# Minibinder mutations against a Streptococcus MarR family transcriptional regulator

Target sequence: MNNPITELRQFANRLERFFDDYAKAYDVEGLGGPQGHVILYLTKHTGEDITIKVIEDELKISKSVTSNLIKRMEKNGFIKVMASQQDKRSKLLYLTEHGRAQAGKYEEFIDAVHVQMFKDIEMEHMRQAFKVFEQLRRNISEDCSAVGSSDDNVQKTQEEVTDA

Starting binder: SSDDKPLNEEEREEVIRMKEMAKEFFDNFKETVTEIKEELEEELKNAGGEEAAVLRILIDVAENLLRIERILGLPVVRFLEKRLEQ

Computed backbone of the complex, before any changes:
Amino acid sequence: MNNPITELRQFANRLERFFDDYAKAYDVEGLGGPQGHVILYLTKHTGEDITIKVIEDELKISKSVTSNLIKRMEKNGFIKVMASQQDKRSKLLYLTEHGRAQAGKYEEFIDAVHVQMFKDIEMEHMRQAFKVFEQLRRNISEDCSAVGSSDDNVQKTQEEVTDA
Amino acid sequence: SSDDKPLNEEEREEVIRMKEMAKEFFDNFKETVTEIKEELEEELKNAGGEEAAVLRILIDVAENLLRIERILGLPVVRFLEKRLEQ
Repeated sequence: MNNPITELRQFANRLERFFDDYAKAYDVEGLGGPQGHVILYLTKHTGEDITIKVIEDELKISKSVTSNLIKRMEKNGFIKVMASQQDKRSKLLYLTEHGRAQAGKYEEFIDAVHVQMFKDIEMEHMRQAFKVFEQLRRNISEDCSAVGSSDDNVQKTQEEVTDA
Repeated sequence: SSDDKPLNEEEREEVIRMKEMAKEFFDNFKETVTEIKEELEEELKNAGGEEAAVLRILIDVAENLLRIERILGLPVVRFLEKRLEQ
């Protein structure tokens, strides 16, 4: 058995290979990662004014990384960048015809990936997992402020009895 | 309920909460691990010997966690979104 760091790396490598094999099969190599995310976002929000700032916030990436991503997507012919009519300092993003065609293929690819990835995982399994995470989040979030004023639960029971 | 059956109102609300929680989890995970990685990289600039070796290992762990998030985050949210579209 390998150590946990090696196991993590091997899992990431296997996950990437799985993803890449499907991307090759669906002819969307090169759209893995942020470019594909942007294409799907623009497809889902057709008819809305989408700025570079909206993409920055959606992907949770820095302004400089976002700018470079957008420049690359424009160079690849997936999007156009145009000045806003209402605010000339704002730049709006639109899918090109090529970008829309790639979005269709990418959507089929993602659908195939999630079907295989979640094979034999029922919604009830997901529901129980989220219930556990939700409860854990409540326990640790609520107690952060309260622990500063009332001690850890195990120790509080004994200390409160002696104080009272 | 079967994954093929339409969701009733209560089930739909539950799946919406699950999607919101998943998105928040992956966004927070990405942000937190990225911040930790950046802090480790800053510390590495002034580190040598064994300290530098440990920092590089931790940075490698952070990088692999981010690789995993990039692959899993979107499909998980899309799986829940697709259920809501039915």

All structures and binding effects described here came from computation rather than measurement.

1. The first mutant was p.Glu14Leu+p.Ile68Val. Binder Glu14, in helix 1, had formed a salt bridge with target Arg127, while Ile68, in helix 2, lay against target Leu8, Phe11, Ala12 and Leu15. In summary, the pair was a predicted setback. Leu14 still touched that arginine but could not pair with its charge, and Val68 lost target Leu8. Either loss may have mattered, and the starting design remained the parent.

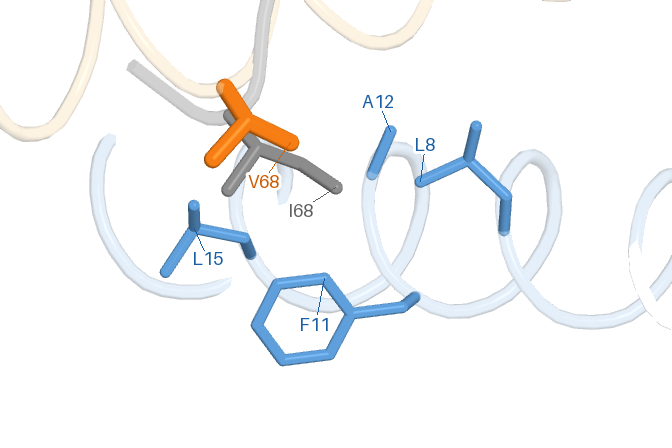
Position 68 in p.Ile68Val is shown with target Leu8, Phe11, Ala12 and Leu15, with the old side chain gray, the new one orange and target residues blue. The close-ups each come from a single predicted structure, whose polar contacts are dashed; a bond that most other predictions lack is treated as absent in the text.

2. In p.Arg67Glu, the helix 2 arginine being replaced had touched target Ala12, hydrogen-bonded to Asn13 and formed a salt bridge with Glu16. Given this mutation, binding was expected to fall far short of the parent's. The mutant could not be placed reliably, but an acid facing target Glu16 would plausibly turn attraction into repulsion.

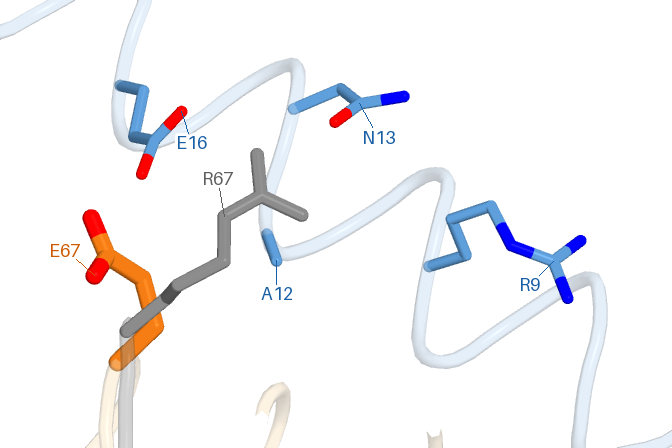
The p.Arg67Glu mutant is overlaid on the parent's pose, beside target Arg9, Ala12, Asn13 and Glu16.

3. Next came p.Phe79Pro+p.Glu81Asp, both in helix 2. Phe79 had rested on target His114, Phe118, Met123 and Met126, and Glu81 had paired with target Lys44. The predicted effect on binding was negative. No dependable pose emerged. Proline may have disturbed the helix while removing aromatic contact, though the shorter acid could also have contributed.

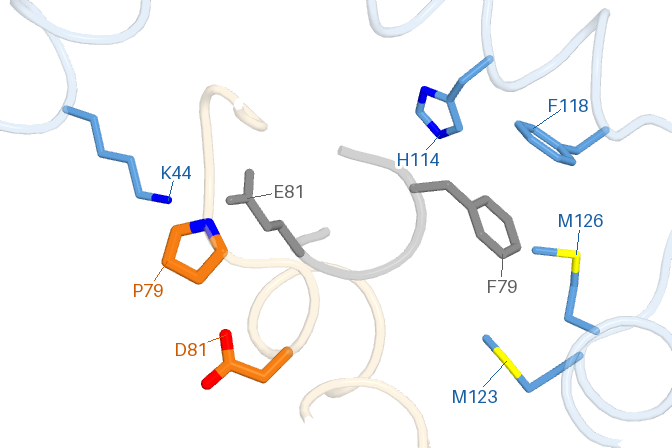
The p.Phe79Pro+p.Glu81Asp mutant is overlaid on the parent's pose, with target Lys44, His114, Phe118, Met123 and Met126.

4. The mutation p.Pro75Asp replaced a helix 2 proline that sat against target Val113 and Met117. The computed binding verdict was strongly unfavorable. The mutant's placement was uncertain, but burying a charge against these nonpolar side chains would probably be costly.

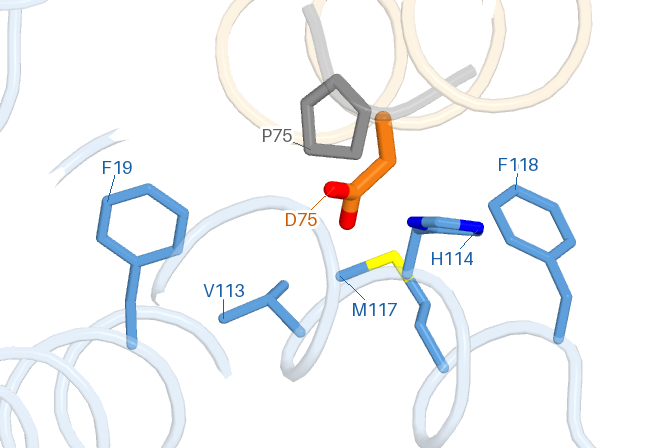
The p.Pro75Asp mutant is overlaid on the parent's pose, near target Phe19, Val113, His114, Met117 and Phe118.

5. The pair p.Ile68Trp+p.Pro75His altered the residues facing target Leu8, Phe11, Ala12 and Leu15, and target Val113 and Met117, respectively. With both in place, engagement was predicted to be severely impaired. The model settled on no trustworthy arrangement. Either large ring might have crowded the contact face of helix 2.

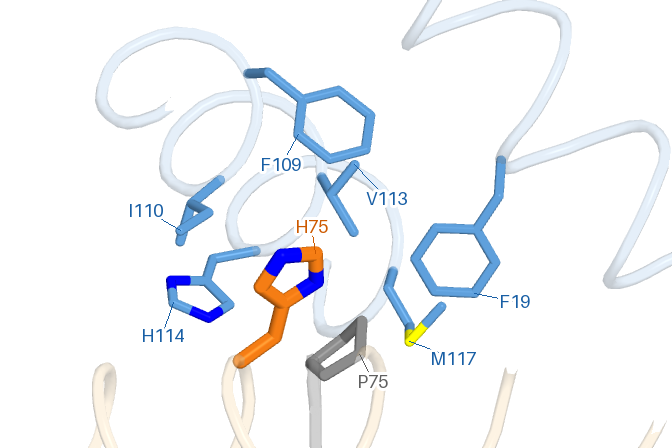
Position 75 in p.Pro75His is shown with target Phe19, Phe109, Ile110, Val113, His114 and Met117.

6. In p.Asp3Asn+p.Arg70Lys, the loop residue Asp3 had only grazed target Glu122 and Met123, as had Arg70 of helix 2 with target Gly33 and Pro34. In sum, the predicted change was neutral. Asn3 made no consistent contact, and Lys70 lay against target Gly33. Conservative swaps at marginal contacts seemed to matter little, and the parent was kept.

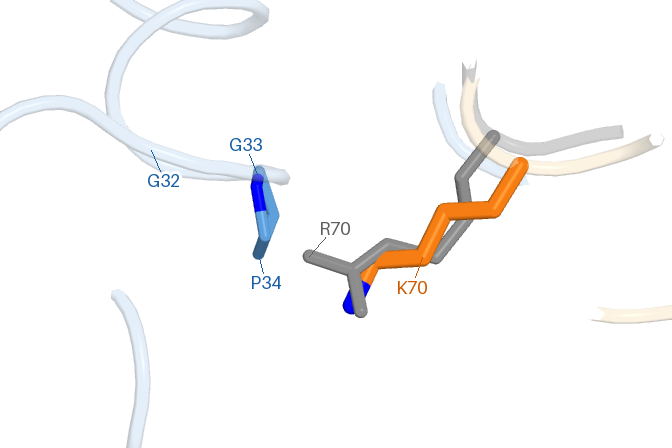
Position 70 in p.Arg70Lys is shown with target Gly32, Gly33 and Pro34.

7. The mutant p.Pro75Ala returned to the proline beside target Val113 and Met117. It was expected to surpass the parent in binding. Ala75 touched target His114, and contacts moved along helix 2: Ile68 reached target Glu16, while Asp60 lost its salt bridge to target Arg9. Small, uncharged alanine probably favored a regular helix without the burdens of aspartate or histidine. This mutant became the parent.

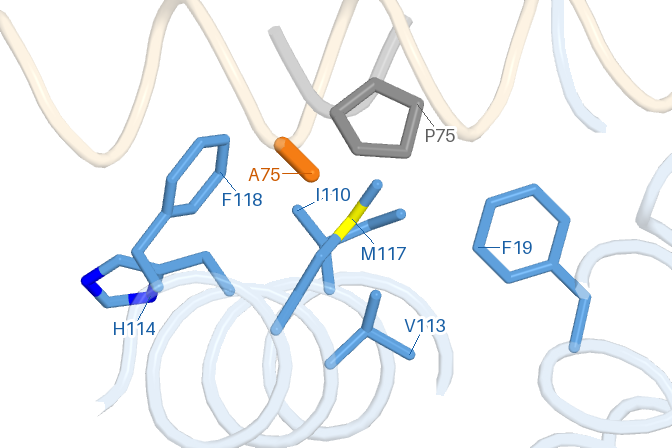
Position 75 in p.Pro75Ala is shown with target Phe19, Ile110, Val113, His114, Met117 and Phe118.

8. In helix 1, p.Met18Gln replaced a methionine lying against target Met126, Arg127 and Phe130. The modelled effect on binding was strongly negative. Gln18 merely brushed target Arg127, the binder shifted, and Met21 lost target Phe130. A polar amide was apparently a poor substitute on this largely hydrophobic patch.

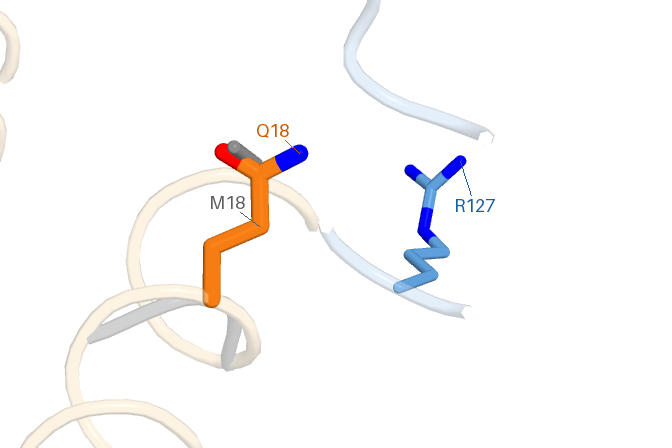
For p.Met18Gln, the parent is overlaid on the mutant's pose beside target Arg127.

9. The mutant p.Phe25Val+p.Arg78Glu changed both helices. Phe25 had touched target Phe133, while Arg78 had formed salt bridges with target Glu107 and Asp111 and leaned on Ile110 and His114. The predicted verdict was unfavorable. In a shifted pose, Val25 still met target Phe133, but Glu78 made only glancing contacts. Charge reversal beside the target's acids was the likelier cause, though it was not tested alone.

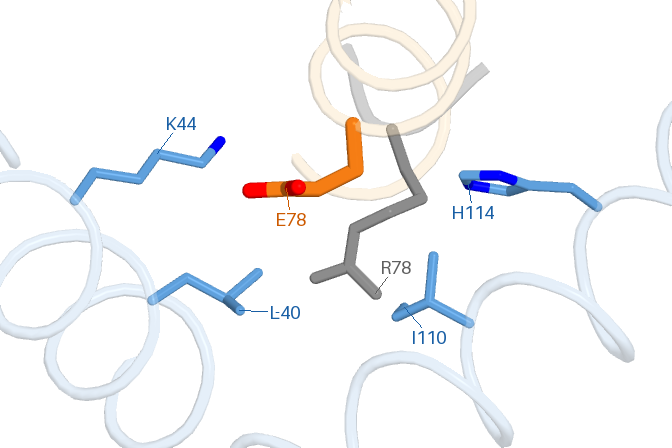
For p.Arg78Glu, the parent is overlaid on the mutant's pose, with target Leu40, Lys44, Ile110 and His114.

10. Next was p.Ile68Val+p.Ile71Asn, in helix 2. In the parent, Ile68 touched target Glu16, and Ile71 lay against target Phe19 and Phe109. Engagement was predicted to be enhanced. Val68 met target Leu15, Glu16 and Phe19, while Asn71 kept both phenylalanine contacts and added a hydrogen bond to target Tyr106. That bond may have repaid placing an amide among aromatic rings, although neither mutation was isolated. Both were carried forward.

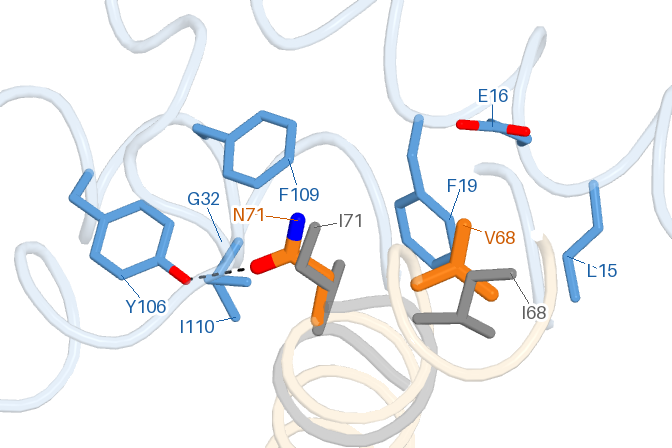
The p.Ile68Val+p.Ile71Asn sites are shown with target Leu15, Glu16, Phe19, Gly32, Tyr106, Phe109 and Ile110.

11. The pair p.Asn71Ile+p.Val76Thr replaced the asparagine bonded to target Tyr106 and a helix 2 valine touching target Phe118. In summary, it was a large predicted setback. Ile71 retained target Phe19 and Phe109 but lost the hydrogen bond, and Thr76 brought a hydroxyl to the residue facing target Phe118. Both changes could have hurt.

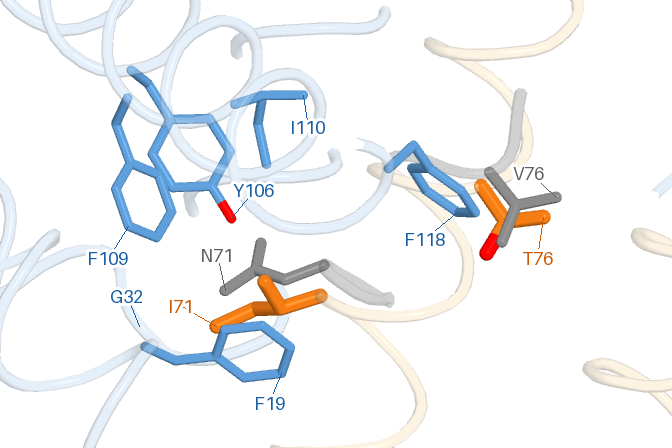
The p.Asn71Ile+p.Val76Thr sites are shown with target Phe19, Gly32, Tyr106, Phe109, Ile110 and Phe118.

12. In p.Val68Ile+p.Leu80Phe, Val68 had touched target Leu15, Glu16 and Phe19, and Leu80, late in helix 2, had touched target Met123. This mutant was expected to outdo the parent in binding. Ile68 kept the same partners, whereas Phe80 extended across target Met123, Met126 and Phe130. The wider hydrophobic coverage was a plausible explanation, though isoleucine may have helped too. This mutant became the parent.

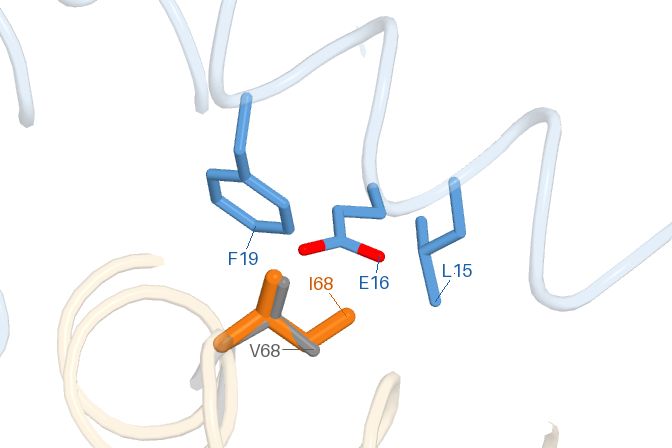
Position 68 in p.Val68Ile is shown with target Leu15, Glu16 and Phe19.

13. The mutant p.Met18Phe+p.Arg67Glu replaced the methionine against target Met123, Arg127 and Phe130 and the arginine paired with target Glu16. The computed effect on binding was sharply negative. Phe18 traded target Met123 for Lys131, and Glu67 lost the salt bridge, touching target Gly32 instead. The charge reversal had been damaging alone in mutant 2 and might have sufficed here, leaving the effect of Phe18 unresolved.

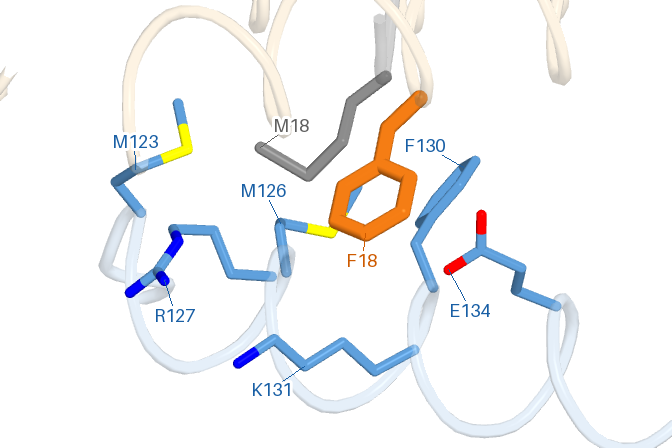
Position 18 in p.Met18Phe is shown with target Met123, Met126, Arg127, Phe130, Lys131 and Glu134.

14. In p.Phe25Trp+p.Leu72Gln, Phe25 had no lasting target contact in this parent, while Leu72 of helix 2 lay against target Phe19 and Met117. The modelled verdict was unfavorable. Trp25 reached target Phe133, but Gln72 lost target Met117. A polar side chain on this nonpolar surface may have cost more than the added ring contact returned.

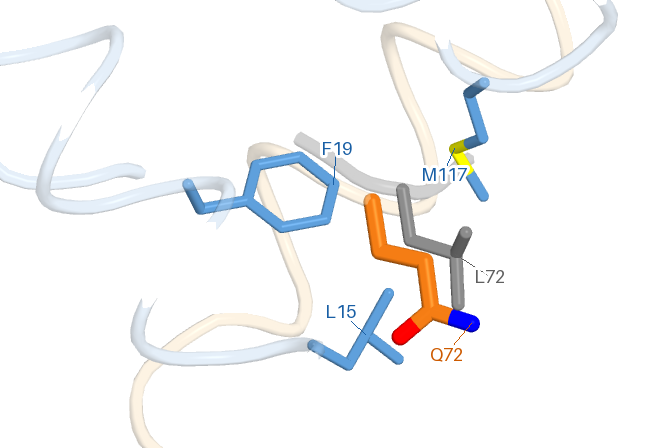
Position 72 in p.Leu72Gln is shown with target Leu15, Phe19 and Met117.

15. In p.Asp3Trp+p.Phe79Tyr, Asp3 had touched target Glu122 and Met123, hydrogen-bonding to the latter's backbone, and Phe79 had rested on target Phe118, Met123 and Met126. Engagement was predicted to be greatly impaired. Trp3 kept only a contact with target Met123, without the hydrogen bond, while Tyr79 retained its partners. The lost bond or a poorly accommodated tyrosine hydroxyl might have been responsible, but these modest contact changes did not fully explain so large a drop.

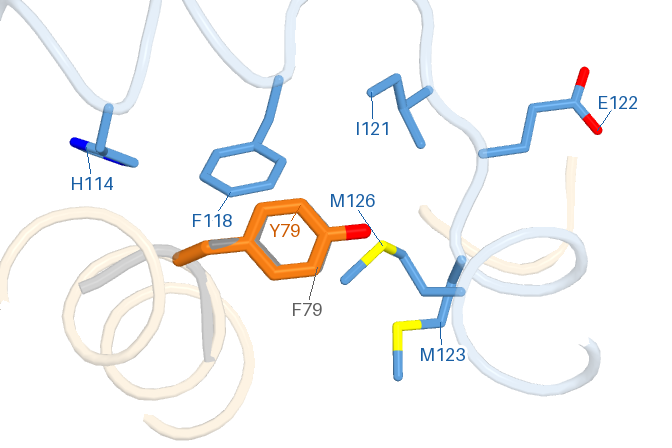
Position 79 in p.Phe79Tyr is shown with target His114, Phe118, Ile121, Glu122, Met123 and Met126.

The best design was mutant 12, which differed from the start by p.Ile71Asn+p.Pro75Ala+p.Leu80Phe. It was predicted to bind far better than the starting design, with a confidently modelled interface.

Final binder: SSDDKPLNEEEREEVIRMKEMAKEFFDNFKETVTEIKEELEEELKNAGGEEAAVLRILIDVAENLLRIERNLGLAVVRFFEKRLEQ

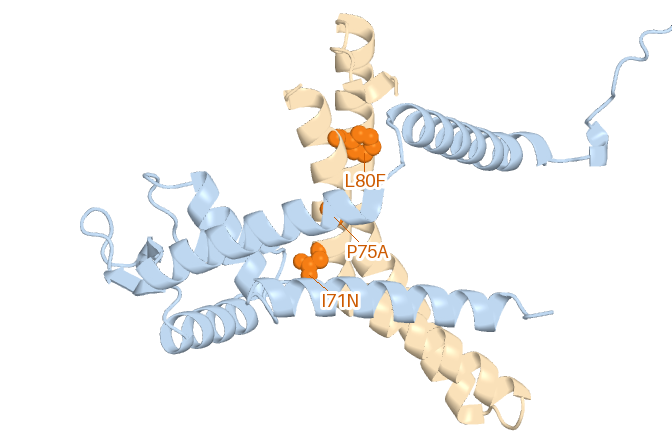
The whole final complex is shown with the target pale blue, the binder pale orange and side chains differing from the start as orange spheres.

The predictions favored a binder whose helix 2 presented a mostly hydrophobic face: Ile68 and Leu72 toward target Leu15, Phe19 and Met117, and Val76, Phe79 and Phe80 across target Phe118, Met123, Met126 and Phe130, joined by Met18 from helix 1. Within that face they favored small, helix-friendly alanine at position 75 and an asparagine at 71 able to hydrogen-bond to target Tyr106. Around it they favored complementary charges, with binder Arg67 facing target Glu16, Arg78 facing target Glu107 and Asp111, and Glu14 facing target Arg127.

The clearest things to avoid, each tested alone, were an acid at binder position 67 or 75 and glutamine at 18. Paired mutations argued more tentatively against an acid at 78, large rings at 68 or 75, proline at 79, added polarity at 72, 76 or 79, and tryptophan at 3.